Designing a minibinder against a bacterial DUF2004 protein

A tryptophan set in a beta strand is the most distinctive residue of the site considered here, on a DUF2004 domain-containing protein from bacteria. The site also takes in part of a helix, several loops and the end of the chain. The binder is a helical minibinder of 69 residues. All structures and binding effects below are computed estimates and would have to be confirmed by experiment.

Target sequence: MVSNADEIAKREKAARAAIRHAFGTEEDEFGATLFVSHHIDEIDANYWQAHLGSNKPEPVQILDLLELRSHWGDDGDDGIEVFDFTLPDSVTDYVLSVRFDEAGEVEDISMES

Starting binder: NRIREELEKKIEHVAKLLYVKNQTLDRRYKRLMKKSGINLEEEYEREKAIAIAKAEAEVRALEELKAAV

The predicted pose of the binder on its target:
């Protein structure tokens, strides 16, 4: 219980680091890289101005704006295998999902709806 | 010319989003089947068809705009 909460916090931190590391790489074509490019083009500049103070955000600003929406697993809704991140205020139906393997390492980063 | 190139980029982008939606539906379908033991194949096929149709409509609109330039 306390150890689960600690593991969740650890994995959220690792997921955010993995997202930053993956951004811009060829292997991330359908992950953080697509998430950023899609949302830069599709979200109104007013949103970016309100949340970031700029109507033309840099990618790192968008990645920093991500919120953890939920975590779940293949076996249940309270699992710790997948962490779904998205943008504040429900501006998008898309999430950026980070999946962990059995060893607790990031296995996959993918844009999902 | 420049407008056509922009439309081609948008078409490629929509194609990537369709791929993302197909992968998303596959993953969620497998999870629901595993978790519940309930066959959701009809709902899966319906949602997949809706997502595909939406993406195809967007591509068709962009292709028509590209052809008009």

The starting design has no reliably predicted position on the target. Each trial makes its replacements in the best design so far. Residues belong to the binder unless identified as the target's.

If the first trial's H13T/R31I goes ahead, the starting design is predicted to be roughly matched as a binder. Both replacements put beta-branched side chains into the first helix, and R31I removes a positive charge. Neither design can be placed with confidence, so there are no contacts to compare, and the starting design stays.

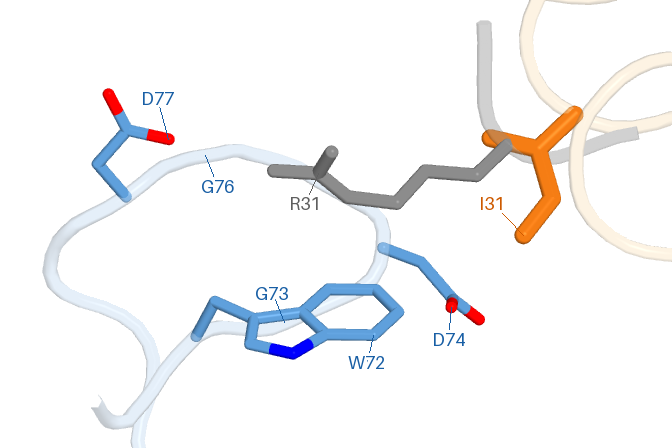
R31I near target Trp72, Asp74 and Asp77, with the old side chain gray, the new one orange and target residues blue. Here and below, any dashes link polar atoms that lie close in one sampled model; the description keeps to bonds found in a majority of the models.

For K35R/A51I in trial 2, predicted binding is much higher, and both replacements are carried forward. The binder now takes a defined position, with its first helix against the target. There Arg35 forms a salt bridge with target Asp77, a pairing that suits arginine's broad, charged tip. Ile51, in the second helix, makes no lasting target contact and may act through the binder's own packing. Their contributions cannot be separated.

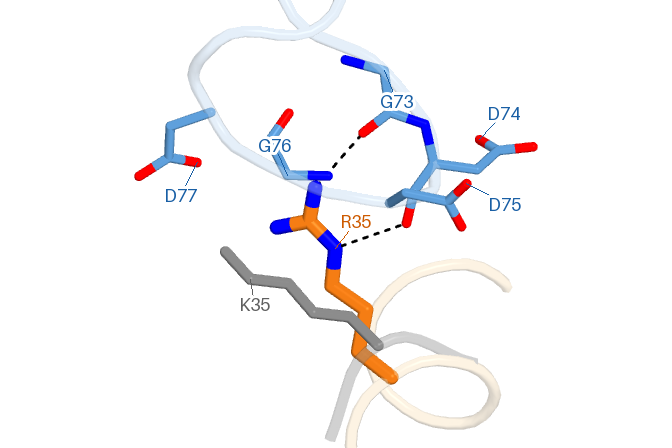
K35R beside target Asp74, Asp75 and Asp77.

Modelling of H13Y/R31N in trial 3 places it far below the best design so far. His13 rests against target His38 and hydrogen-bonds to it; Tyr13 still lies there, bonding to that residue's backbone and also reaching target Leu34. The clearer loss is Arg31, which lies against target Trp72 and pairs with target Asp77. The short, neutral Asn31 only grazes this region, which plausibly explains much of the drop.

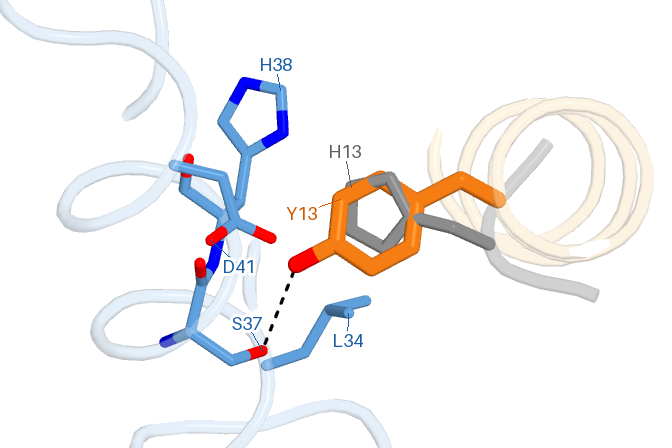
H13Y with target Leu34, Ser37, His38 and Asp41.

In trial 4, the model suggests that L17M/K21S/R27V leaves affinity much lower than before. Met17 keeps leucine's contact with target His38 and adds target Tyr94 and Met111, while Ser21 gives up only glancing contacts. Val27 meets target Trp72 but loses arginine's salt bridges to target Asp108 and Glu112 and its hydrogen bond to target Ser110. Lys16 also loses its bridge to target Glu29. The added packing apparently cannot repay the lost polar contacts.

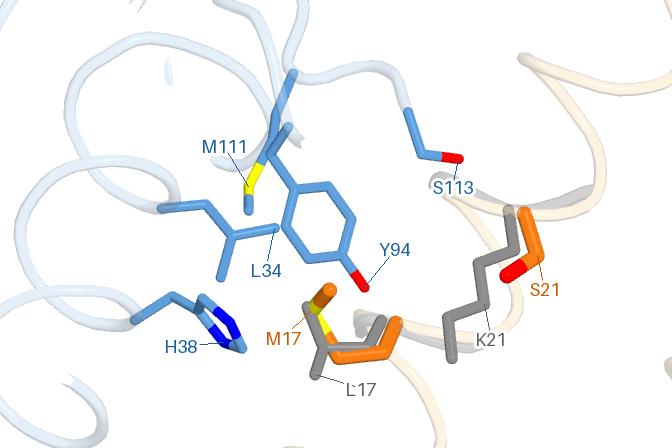
L17M/K21S near target His38, Tyr94, Met111 and Ser113.

The L17Q/R31W variant of trial 5 is predicted to bind far less well than the best design so far. It puts a polar group where Leu17 meets target His38, and a bulky neutral ring where Arg31 meets target Trp72 and Asp77. Either could be disruptive, but the variant has no dependable placement from which to judge.

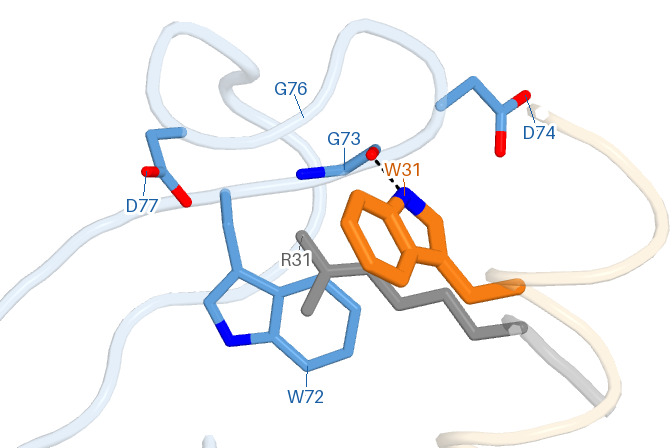
R31W near target Trp72, Asp74 and Asp77.

If trial 6's Y19H/N22L goes ahead, the best design so far is expected to be outperformed, so both replacements are kept. His19 lies against target Phe30 as tyrosine does, and position 22 has no persistent target contact before or after. Elsewhere, Lys34 gains a salt bridge to target Asp75 while Arg31 loses its bridge to target Asp77. These contacts do not clearly explain the gain, though leucine's greater preference for helices may contribute.

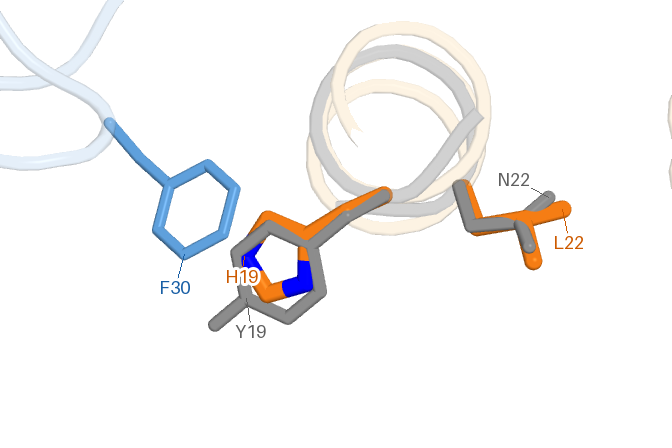
Y19H/N22L with target Phe30.

For V20A/R28L in trial 7, computed binding is much lower. Val20 fits against target Met111 and Glu112, whereas the smaller alanine only skims target Leu34 and Met111. Leucine cannot supply Arg28's hydrogen bond to the backbone of Ser113, the target's last residue, and the Lys34 bridge to target Asp75 also goes. Looser packing and lost polar contacts probably add up.

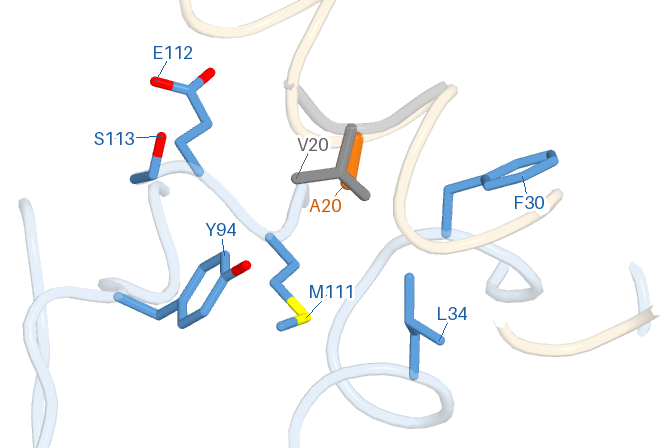
V20A among target Leu34, Tyr94, Met111 and Glu112.

Prediction puts trial 8's K16V/T24H far below the best design so far. Lys16 lies across target Phe30 and Leu34, while Thr24 sits against target Glu112 and Ser113 and bonds to the latter's backbone. The variant binds in a different arrangement, with Val16 just brushing target Tyr94 and His24 against target Leu34. The original fit may need reach at 16, a small side chain at 24, or both.

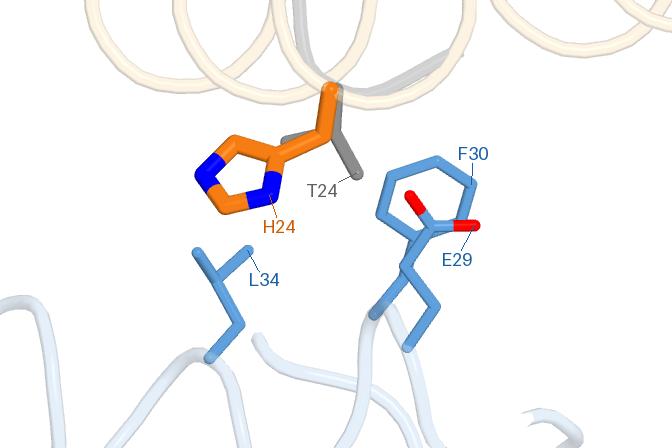
T24H with target Glu29, Phe30 and Leu34, the old binder laid onto the new pose.

In trial 9, the model suggests that H13K/H19K leaves affinity lower than before. Lys13 trades histidine's packing and hydrogen bond with target His38 for a salt bridge to target Asp41, while Lys19 still touches target Phe30. The new charge pair seems not to make up for the two rings, even on this acidic target.

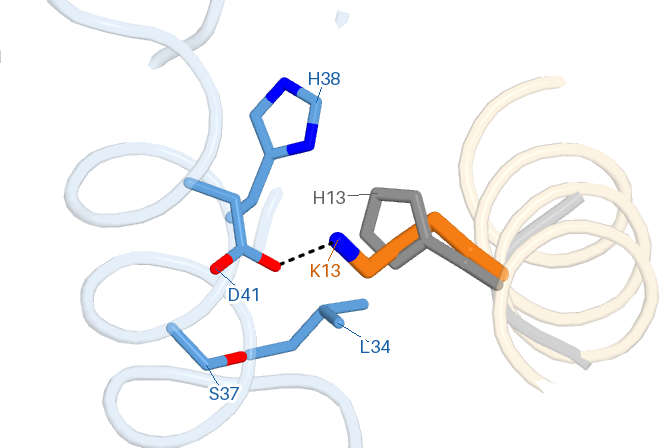
H13K near target His38 and Asp41.

The H19W/T24I/R28T variant of trial 10 falls far short of the best design so far in modelled binding, and its position on the target becomes uncertain. Thr24 and Arg28 both hydrogen-bond to the backbone of target Ser113. Isoleucine lacks the hydroxyl and threonine lacks arginine's reach, a likely cause, although the larger ring beside target Phe30 may also matter.

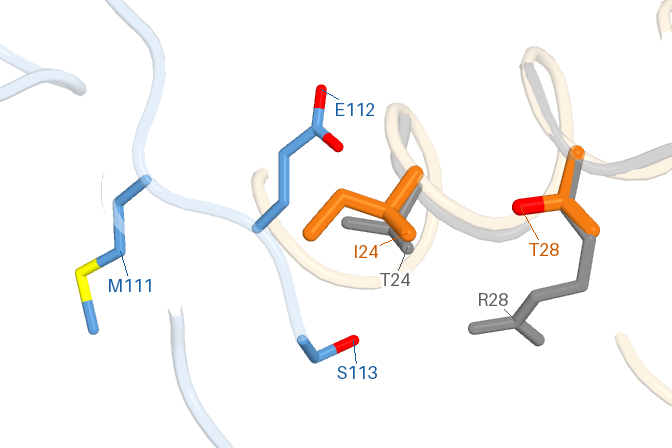
T24I/R28T near target Met111, Glu112 and Ser113, the variant laid onto the earlier design's pose.

If trial 11's V20E/R27E/K34R goes ahead, the best design so far is predicted to remain much the better binder. The binder shifts, and Glu20 bonds to target His38 in place of valine's packing against target Met111 and Glu112. Neither Glu27 nor Arg34 holds a contact, so their predecessors' bridges to target Asp108, Glu112 and Asp75 vanish. Repulsion between the new glutamates and the acidic strand may drive the shift.

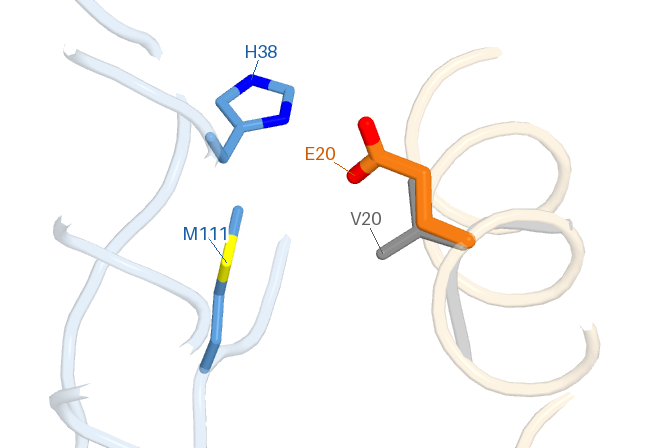
V20E with target His38 and Met111, the old binder laid onto the new pose.

For V20S/R28K/K34Y in trial 12, expected binding is much lower. Ser20 exchanges valine's packing for a hydrogen bond to the backbone of target Met111. Lys28 loses arginine's bond to target Ser113, suggesting that charge alone does not secure that contact. Tyr34, being neutral, cannot form lysine's salt bridge and hardly meets target Asp74 and Asp75.

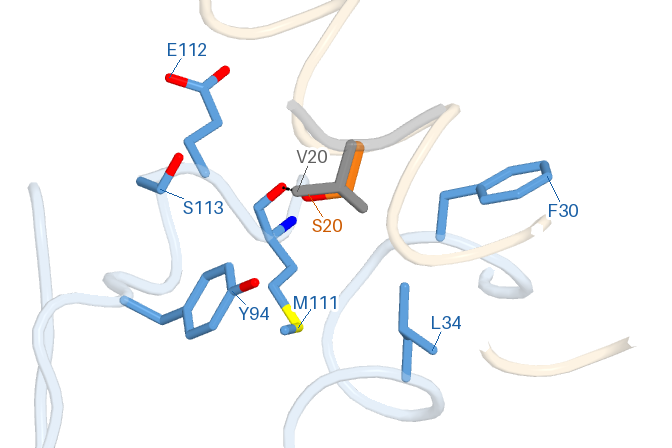
V20S among target Leu34, Tyr94, Met111 and Glu112.

Modelling of H19W/Q23Y/R27N in trial 13 places it below the best design so far. Trp19 keeps the contact with target Phe30, and Tyr23, like glutamine, only skirts the target. Asn27 removes a positive charge from beside target Arg99 but forfeits the bridges to target Asp108 and Glu112. Lys34 loses its bridge as well, so missing charge pairs are the likeliest explanation.

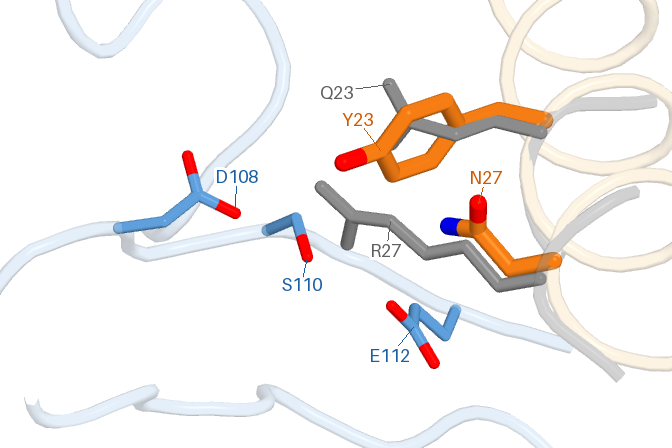
Q23Y/R27N beside target Asp108, Ser110 and Glu112.

In trial 14, the model suggests that K16I/L17V/K34M leaves affinity far lower than before. No trustworthy placement remains. Beta-branched residues replace Lys16, against target Phe30 and Leu34, and Leu17, against target His38; they have less reach and generally suit a helix less well. Met34 also lacks the charge that pairs with target Asp75. Any of these could contribute.

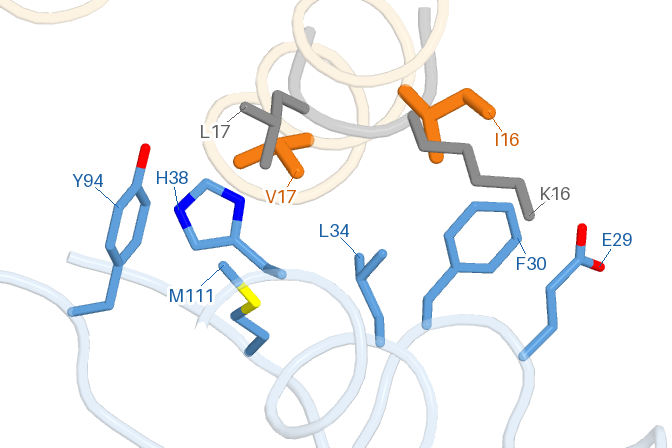
K16I/L17V near target Glu29, Phe30, Leu34 and His38.

The T24S/D26L/R27K variant of trial 15 outperforms the best design so far in predicted binding, and all three replacements are carried forward. Ser24 keeps threonine's packing and backbone bond with target Ser113, and hydrogen-bonds to target Glu112 instead of simply resting against it. Lys27 retains the bridge to target Glu112, loses the one to target Asp108 and avoids arginine's close approach to target Arg99. Leu26 has no regular target contact, but may help by steadying the helix and removing a negative charge. No single replacement can take the credit.

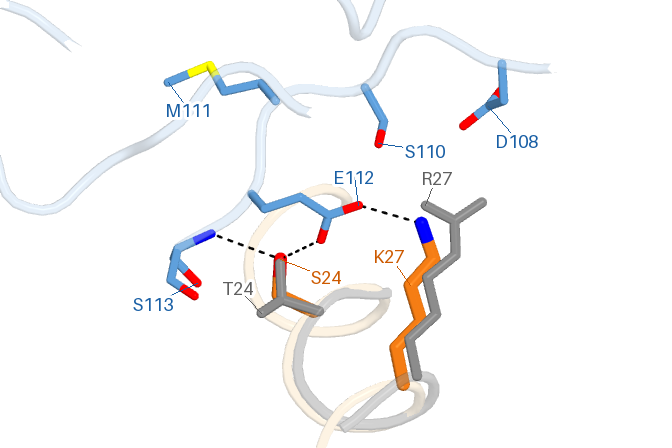
T24S/R27K with target Asp108, Glu112 and Ser113.

If trial 16's E5K/H19Y goes ahead, the best design so far is expected to be about matched, so neither replacement is kept. Position 5 does not engage the target with either charge, and Tyr19 lies against target Phe30 as histidine does. Ser24 swaps its hydrogen bond to target Glu112 for packing. Either ring seems acceptable at 19.

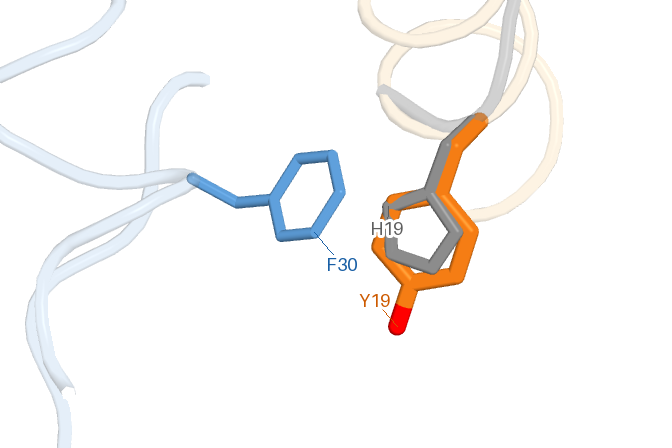
H19Y beside target Phe30.

For K16V/H19Y/K27V in trial 17, computed binding is much lower. Val16 still touches target Phe30 and Leu34 but loses the bridge to target Glu29, and Val27 loses the bridge to target Glu112. A new contact between Val20 and target Tyr94 does not compensate. Since Tyr19 stays against target Phe30 and appears tolerated in trial 16, losing the lysines is the probable cause.

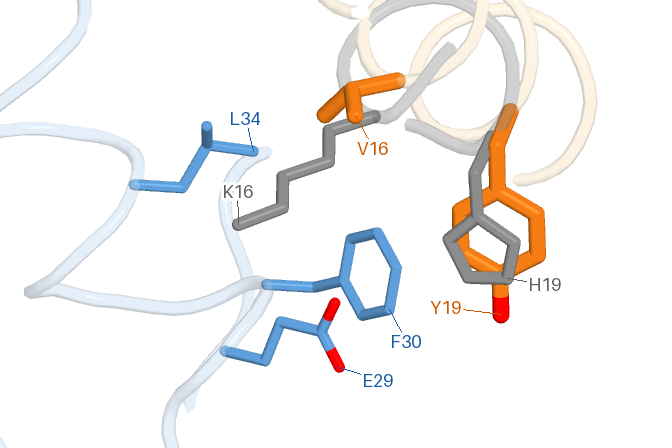
K16V/H19Y with target Glu29, Phe30 and Leu34.

Prediction places trial 18's K16R/H19Q below the best design so far. Like lysine, Arg16 pairs with target Glu29 and lies across target Phe30 and Leu34, though it no longer packs against the glutamate. Gln19 still meets target Phe30. Such similar contacts leave the decline largely unexplained.

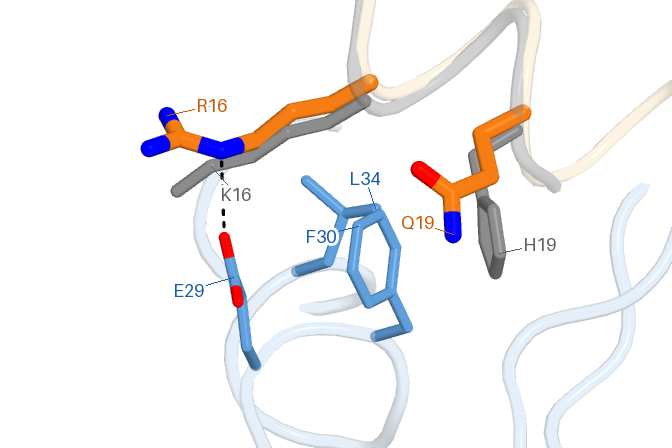
K16R/H19Q with target Glu29, Phe30 and Leu34.

The H13E/L17A/R28E variant of trial 19 greatly underperforms the best design so far in modelled binding. Positions 13 and 17 both let go of target His38: Glu13 sits near the like charges of target Asp41 and Glu42, and Ala17 only grazes target Tyr94. Glu28 loses the bond to target Ser113, and Lys16 parts from target Glu29. Repulsion and lost contacts probably both count.

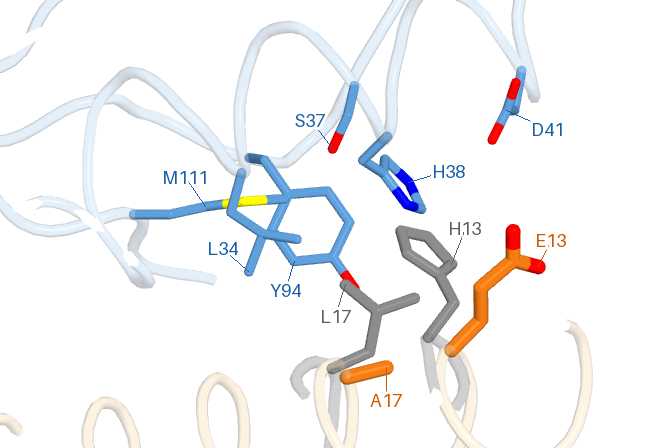
H13E/L17A near target His38, Asp41 and Tyr94.

The best design overall comes from trial 15. It carries Y19H/N22L/T24S/D26L/R27K/K35R/A51I, has a confidently modelled interface and is predicted to bind far better than the start.

Final binder: NRIREELEKKIEHVAKLLHVKLQSLLKRYKRLMKRSGINLEEEYEREKAIIIAKAEAEVRALEELKAAV

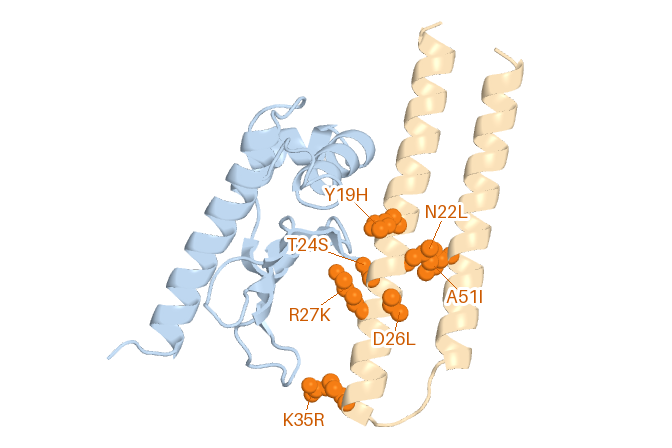
The whole final complex, target pale blue and binder pale orange, with side chains that differ from the start as orange spheres.

The predictions favor a binder whose first helix combines close packing with well-placed positive charges. At one end, His13 and Leu17 hold target His38, Lys16 covers target Phe30 and Leu34 while pairing with target Glu29, and histidine or tyrosine at 19 meets target Phe30. In the middle, they favor nonpolar Val20 against target Met111 and Glu112, with a small hydroxyl side chain at 24 and arginine at 28 bonding to the backbone of target Ser113. Long basic side chains complete the interface: Lys27 with target Glu112, Arg31 against target Trp72 and Lys34 with target Asp75.

Because every trial combines replacements, these individual preferences remain inferences. Taken together, the predictions argue against facing the target with acidic residues, shrinking 17 or 20, enlarging 24, or trading the basic side chains at 16, 27, 28, 31 and 34 for neutral ones.